The target is a bacterial DUF86 domain-containing protein.

Target sequence: MPPSEKDRVRLHHMMDACRKALFFASDKTREDLENDELLALALVRLLEVIGEASKGTSEELRARCPMIKWRALAGTRDRLIHGYFDVDLDIVWKIVSVDLPQLADALADVLKQ

Starting minibinder sequence: SELEELIAEVLEDILRHFAKAPPEDREKIEKLVERMYKKYGGANSPHVDEIFKKFLEIFRELR

Predicted starting complex, target first:
Amino acid sequence: MPPSEKDRVRLHHMMDACRKALFFASDKTREDLENDELLALALVRLLEVIGEASKGTSEELRARCPMIKWRALAGTRDRLIHGYFDVDLDIVWKIVSVDLPQLADALADVLKQ
Amino acid sequence: SELEELIAEVLEDILRHFAKAPPEDREKIEKLVERMYKKYGGANSPHVDEIFKKFLEIFRELR
Repeated sequence: MPPSEKDRVRLHHMMDACRKALFFASDKTREDLENDELLALALVRLLEVIGEASKGTSEELRARCPMIKWRALAGTRDRLIHGYFDVDLDIVWKIVSVDLPQLADALADVLKQ
Repeated sequence: SELEELIAEVLEDILRHFAKAPPEDREKIEKLVERMYKKYGGANSPHVDEIFKKFLEIFRELR
């Protein structure tokens, strides 16, 4: 039932990046992403870290944790790699403000096992 | 510090895009980094200031 050592390392990488993103956004608004280019790019970078770490998790872990949206996490970085001007800040804000708190809770529960 | 590490990570990613970008995109990227420098650099953050100046110098040499 507990995650393997390899999965645990990847889950911790996901959690660290998730906590950093929540910290940097903790007193911000959607408008701040338009007015603070470093904040926006930093949040996108952290979302990429989460997505890359999620790709390294086992199928066994992912099957046991359907509450985590594994495919959505893995696919978040595409726009930054193809061009930094093509970032959808509404999606970034939604992920950071809605999805990441839920992900952090889910990761904490899995890491307790 | 965590802020300095994050800024360095962001700048490295920007530099990778800069190296592969066509000339018109390079100018946009350089201006983006200059705006970031105005906001986050300066005497109040000498380590961050040094990082930005190093990357801006690299950008100008790659033109």

All structures here are computer models, and every effect on binding is predicted from them rather than measured.

Round 1 makes L6W in helix 1 and I29E in helix 2 of the starting binder, which serves as the first reference. The predicted verdict is an impaired binder. Neither design can be placed reliably on the target, so no contacts explain the cost of adding a bulky ring and a negative charge. Both substitutions are dropped.

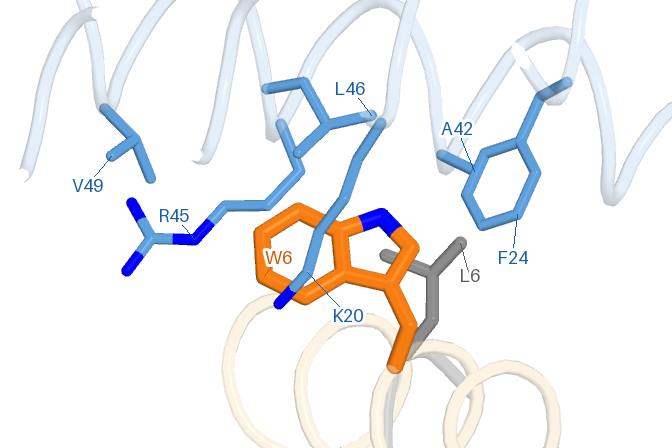
Binder substitution L6W, with the old side chain in gray, the new one in orange, and target residues including F24, A42 and L46 in blue. Only one of the repeated predictions is pictured each time, with dashes for its possible hydrogen bonds; the discussion ignores those that don't recur across predictions.

Round 2 combines D13N in helix 1 with L32M and R35I in helix 2, leaving a weaker predicted binder. The set removes an acidic and a basic side chain and exchanges one hydrophobic residue for another. The binding mode remains uncertain, so the loss cannot be traced to any contact, and the reference stands.

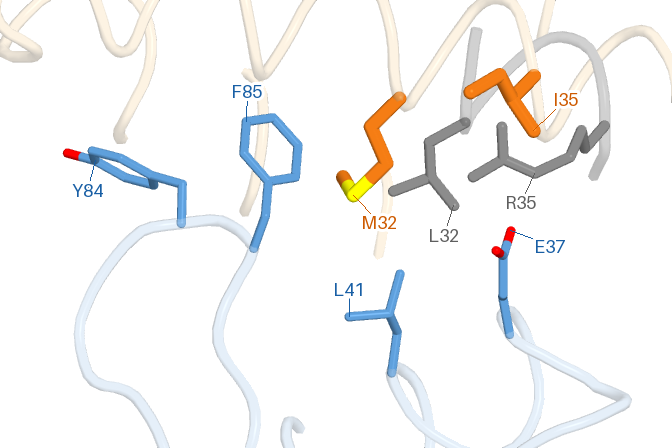
Binder substitutions L32M and R35I, shown with target E37, L41, Y84 and F85.

Round 3 pairs D13A with M36I, and the result is poorer predicted binding. Helix 1 loses a carboxylate, and helix 2 trades a flexible side chain for a branched one. There is again no dependable model of the complex to interpret, and neither substitution is kept.

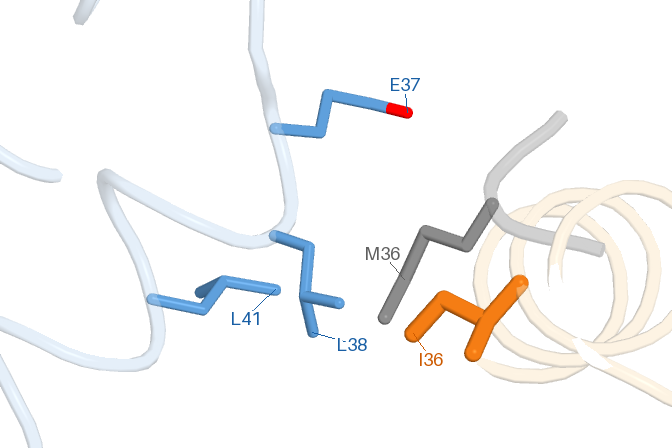
Binder substitution M36I, shown with target E37, L38 and L41.

In round 4, given I7K and E9H in helix 1 and D25L in helix 2, predicted binding stays about level. The substitutions shift the binder's charge in the positive direction without giving it a defined position on the target. The starting design remains the reference.

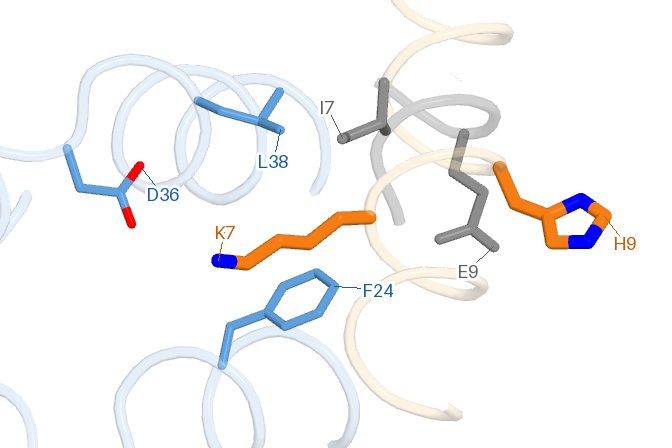
Binder substitutions I7K and E9H with target F24, D36 and L38, the old binder being overlaid on the new pose.

Round 5 introduces L6M in helix 1 and L32V in helix 2. The predicted verdict is a greatly improved binder. A defined complex now appears, in which binder M6 rests against target F24, A42 and L46, and binder V32 meets target E37 and F85. Flexible methionine plausibly adapts well to the hydrophobic patch around it, although the effects of the two substitutions cannot be separated. This variant becomes the reference.

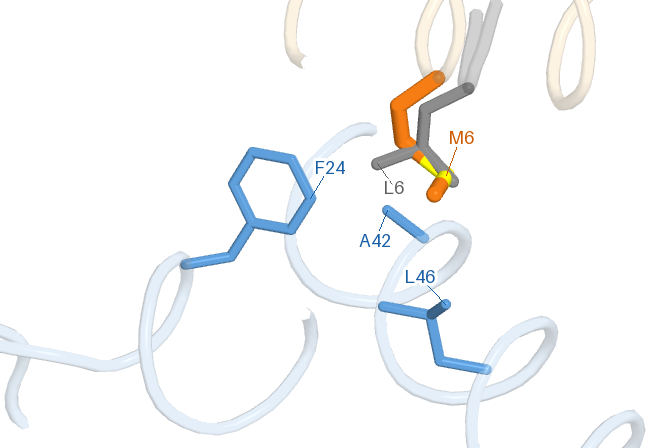
Binder substitution L6M, shown with target F24, A42 and L46.

Round 6 places V10W and H17V in helix 1, leaving a far weaker predicted binder. In the reference, binder V10 sits against target L38, L41 and A42, while binder H17 touches target Y84. The variant has no reliable placement and is discarded. Tryptophan may be too large for a site so close to the target helix, and replacing the histidine may add to the cost.

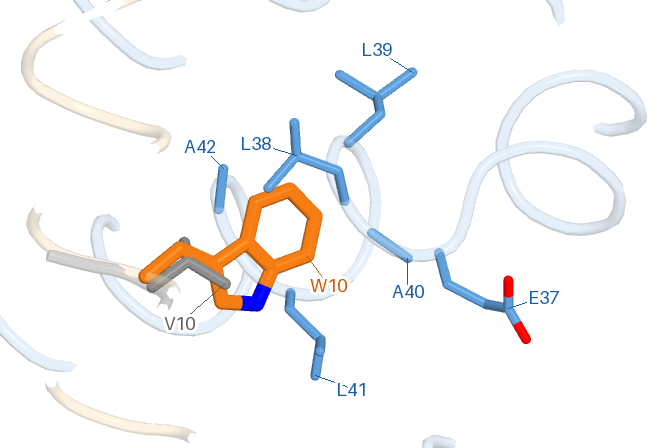
Binder substitution V10W with target L38, L41 and A42, the variant being overlaid on the earlier design's pose.

Round 7 makes E2L, E9Q and K28R, and the result is improved predicted binding. At the start of helix 1, binder E2 only grazes target K20, F23 and F24, whereas leucine settles against them, a likely better match for the aromatic rings. Binder Q9 replaces the glutamate's salt bridge to target R45 with a hydrogen bond, and binder D13 takes over the salt bridge. Binder I14 also gains contact with target L41, while position 28 in helix 2 makes no lasting contact either way. All three substitutions pass into the reference.

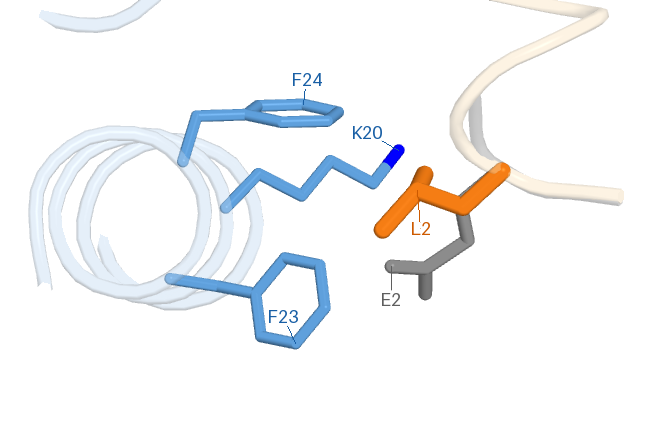
Binder substitution E2L, shown with target K20, F23 and F24.

In round 8, given V32M and K39R in helix 2, predicted binding rises. Binder M32 keeps the valine's partners, target E37 and F85, and its longer chain may fill the space between them more fully. Binder R39 stays against target D36 and adds a hydrogen bond to the backbone of target N35. Either change could account for the gain, and both are carried forward.

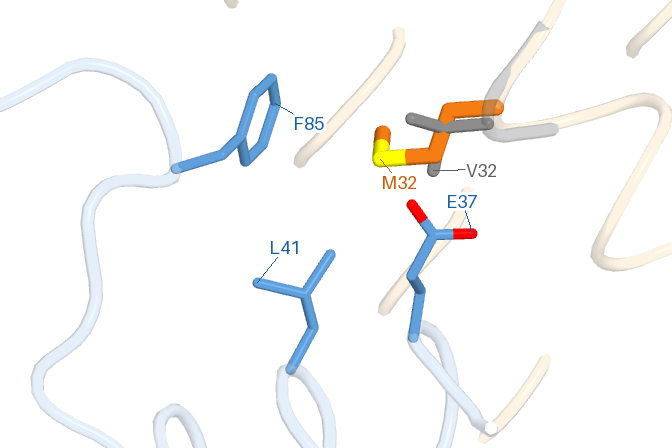
Binder substitution V32M, shown with target E37, L41 and F85.

Round 9 tests M6I and H17A in helix 1. The predicted verdict is an impaired binder. Binder I6 still reaches target F24 and A42 but loses target L46, as might be expected of a shorter, branched side chain. Binder A17 contacts target F85 as well as Y84, binder P22 and D25 now meet that tyrosine, and binder V10 touches target L38. These additions may fail to offset a poorer fit at position 6, and the reference stands.

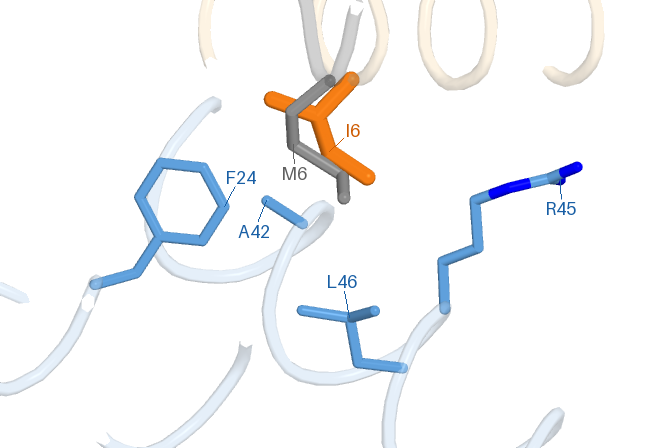
Binder substitution M6I, shown with target F24, A42, R45 and L46.

Round 10 combines M6Y and R35M, leaving a far weaker predicted binder. The variant loses its defined position and is dropped. A rigid tyrosine may not fit where binder M6 lies among target F24, A42 and L46, and methionine cannot reproduce the salt bridge between binder R35 and target E37. With both helices altered, the share of each is unknown.

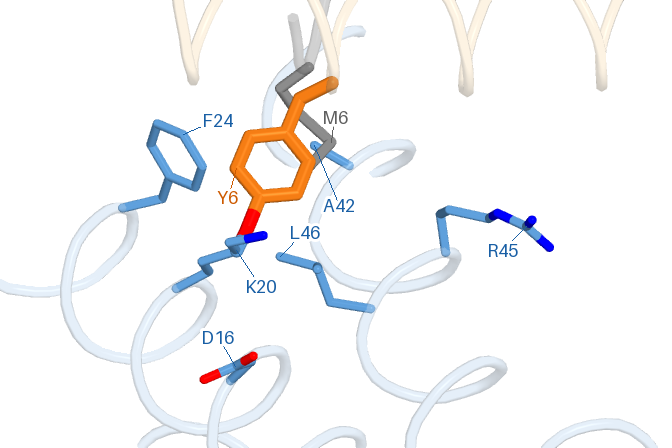
Binder substitution M6Y, shown with target residues including F24, A42 and L46.

Round 11 makes H17A, I29M and E57D, and predicted binding is essentially unaffected. Binder A17 again meets target Y84 and F85, with binder P22 and D25 also against the tyrosine. In helix 2, binder M29 adds target Y84 to the isoleucine's contact with target F85, while position 57 in helix 3 stays out of the interface. The reference is retained. The result points to M6I as the likelier cause of the loss in round 9, unless the other substitutions here compensate for H17A.

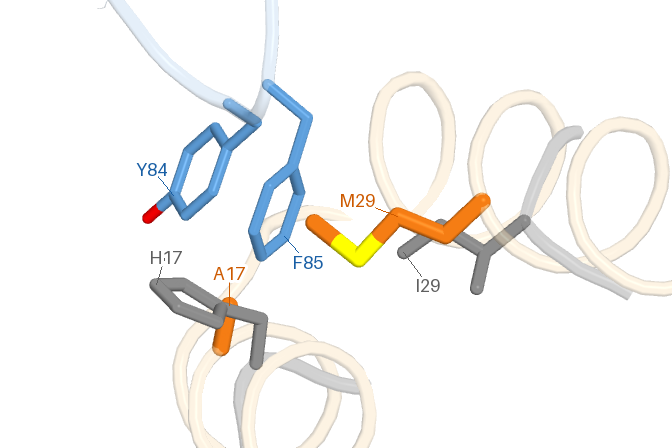
Binder substitutions H17A and I29M, shown with target Y84 and F85.

In round 12, given E4A and R16D, predicted binding stays about level. Neither helix 1 position holds a steady contact with the target before or after, which probably explains why even a charge reversal is tolerated. The substitutions are not adopted.

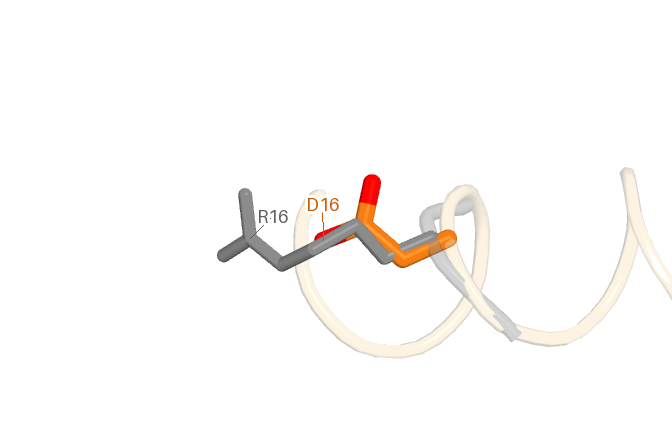
Binder substitution R16D, with no target residue near enough to be drawn.

Round 13 introduces the neighboring substitutions D13S and I14W in helix 1. The predicted verdict is a severely impaired binder. Serine lacks the charge that pairs binder D13 with target R45, and tryptophan may overfill the space where binder I14 meets target L41 and F85. Both explanations rest on the reference, since the variant cannot be placed with confidence. It is discarded.

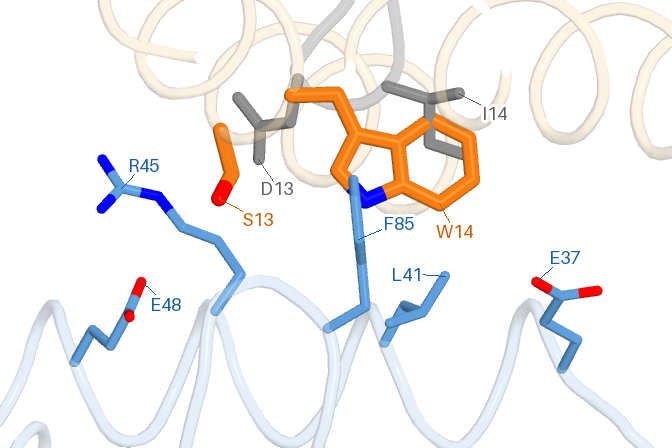
Binder substitutions I14W and D13S, shown with target residues including L41, R45 and F85.

Round 14 pairs L3F with D13L, leaving a far weaker predicted binder. Binder position 3 only brushes target F24 with either side chain. Binder L13 contacts target F85 in place of the salt bridge to target R45, and binder Q9 loses its hold on that arginine too. New contacts from binder V10 to target L38, and from binder P22 and D25 to target Y84, do not rescue the variant. Disengagement from the arginine is the likely cost, and the reference stands.

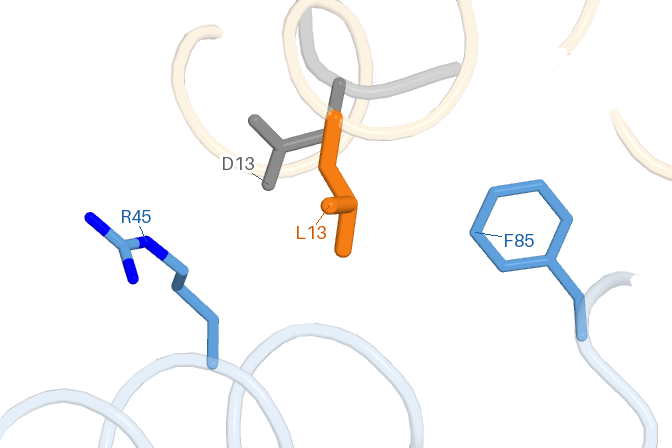
Binder substitution D13L, shown with target R45 and F85.

Round 15 makes L3R and V10G in helix 1, and the result is much poorer predicted binding. No dependable complex remains, and the pair is dropped. Because binder L3 is peripheral, V10G is the more probable cause: glycine removes the side chain that meets target L41 and A42, and it tends to destabilize helices. Together with round 6, this suggests that binder position 10 needs a side chain of moderate size.

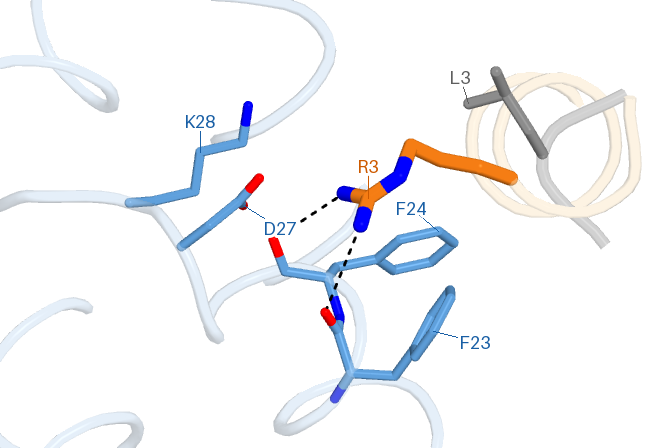
Binder substitution L3R, shown with target F23, F24, D27 and K28.

In round 16, given F18L in helix 1 and Y40H in helix 2, predicted binding drops. Binder H40 preserves the tyrosine's hydrogen bond to target D36 and its contact with target L38, but the smaller ring no longer lies against the aspartate. Binder I14 loses target L41, while binder V10 gains target L38. Binder position 18 has no stable target partner, so any effect there is probably indirect. Neither substitution is kept.

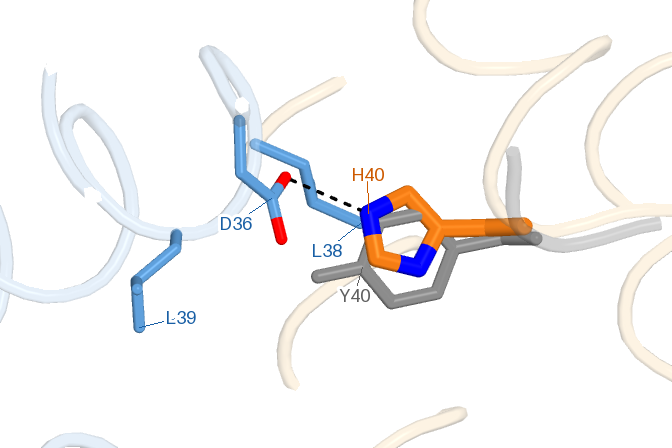
Binder substitution Y40H, shown with target D36, L38 and L39.

Round 17 tests H17F and M32H. The predicted verdict is a severely impaired binder. Binder F17 keeps the contact with target Y84, while binder H32 retains target F85 but loses target E37. A polar, rigid ring may be a poor replacement for methionine here, though so small a change in contacts does not fully explain so large a loss. The reference is unchanged.

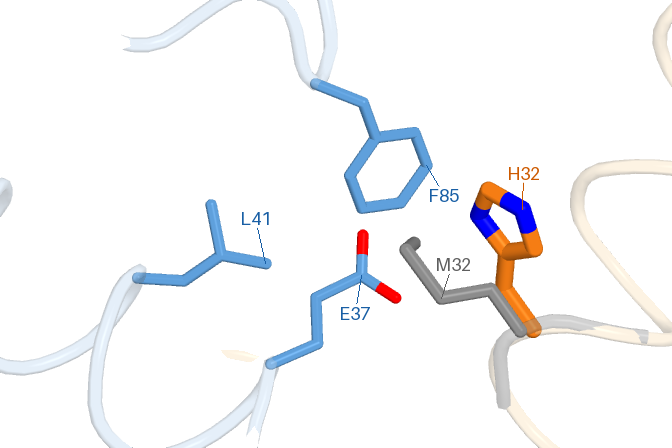
Binder substitution M32H, shown with target E37, L41 and F85.

Round 18 places M32R and R39Y in helix 2, leaving a weaker predicted binder. Binder R32 stays against target F85 and forms a salt bridge with target E37, but binder R35 loses its own, so the charge pair is merely relocated. Binder Y39 lies against target N35 and D36 without the arginine's backbone hydrogen bond. Binder I14 also loses target L41 as binder V10 gains target L38. The losses appear to outweigh the gains, and the variant is dropped.

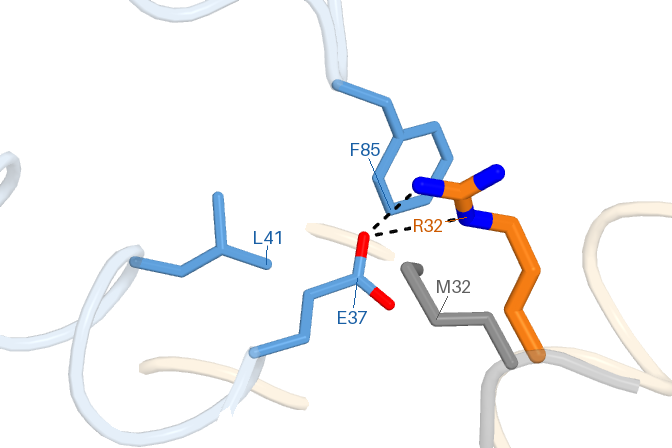
Binder substitution M32R, shown with target E37, L41 and F85.

Round 19 makes Q9Y, F18V and I29L, and the result is much poorer predicted binding. Binder Y9 has no lasting target contact, forfeiting the glutamine's hydrogen bond and packing with target R45, and binder I14 loses target L41. Binder L29 touches target Y84 as well as F85, while binder V18 stays off the interface. Binder D13 gains a hydrogen bond to target Y84, and binder V10 and D25 reach target L38 and F85, respectively. A looser hold on the arginine may contribute, as in round 14, and none of the substitutions is kept.

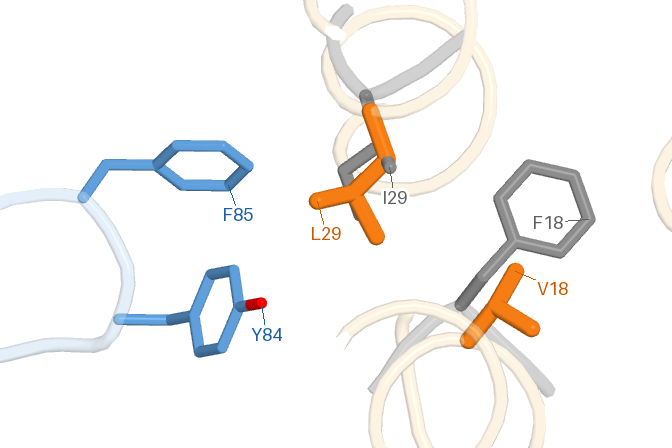
Binder substitutions I29L and F18V, shown with target Y84 and F85.

The best design overall is the reference established in round 8, which differs from the start by E2L, L6M, E9Q, K28R, L32M and K39R. Its interface is modelled with confidence, and it is predicted to bind far better than the starting design.

Final sequence: SLLEEMIAQVLEDILRHFAKAPPEDRERIEKMVERMYKRYGGANSPHVDEIFKKFLEIFRELR

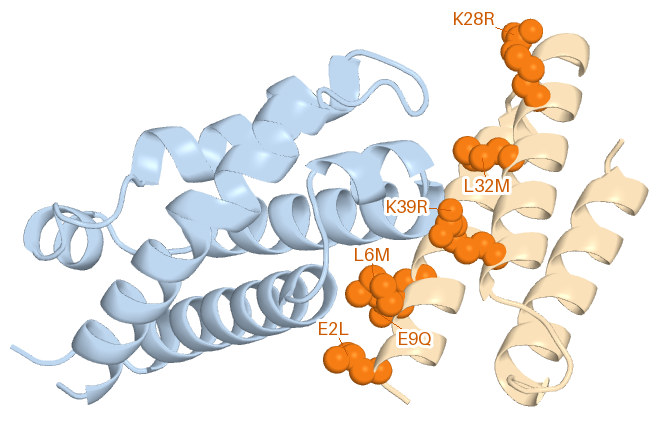
The final complex, with the target in pale blue, the binder in pale orange, and the side chains that differ from the start as orange spheres.

The predictions favor a binder that covers the target's hydrophobic surface with two helices and pairs with the charged residues alongside it. Since the substitutions come in groups, the preferences at single positions are inferences. On binder helix 1, they are leucine at position 2 for target F23 and F24, a long, flexible methionine at 6 that reaches target L46, and medium-sized aliphatic residues at 7, 10 and 14 across target L38, L41, A42 and F85. Target R45 appears best served by a hydrogen-bonding side chain at binder position 9 and a carboxylate at 13.

On binder helix 2, the predictions favor methionines at 32 and 36 beside target E37, arginine at 35 to pair with that glutamate, and arginine at 39 and tyrosine at 40 for hydrogen bonds to target N35 and D36, respectively. Binder positions 17 and 29, beside the target's Y84 and F85 loop, accept alanine and methionine together, and positions 4, 16 and 57 tolerate the changes tried. The predictions argue against aromatic rings at binder positions 6, 9, 10 and 14, glycine at 10, histidine or arginine at 32, shrinking F18 or Y40, and removing the charged partners of target R45 and E37.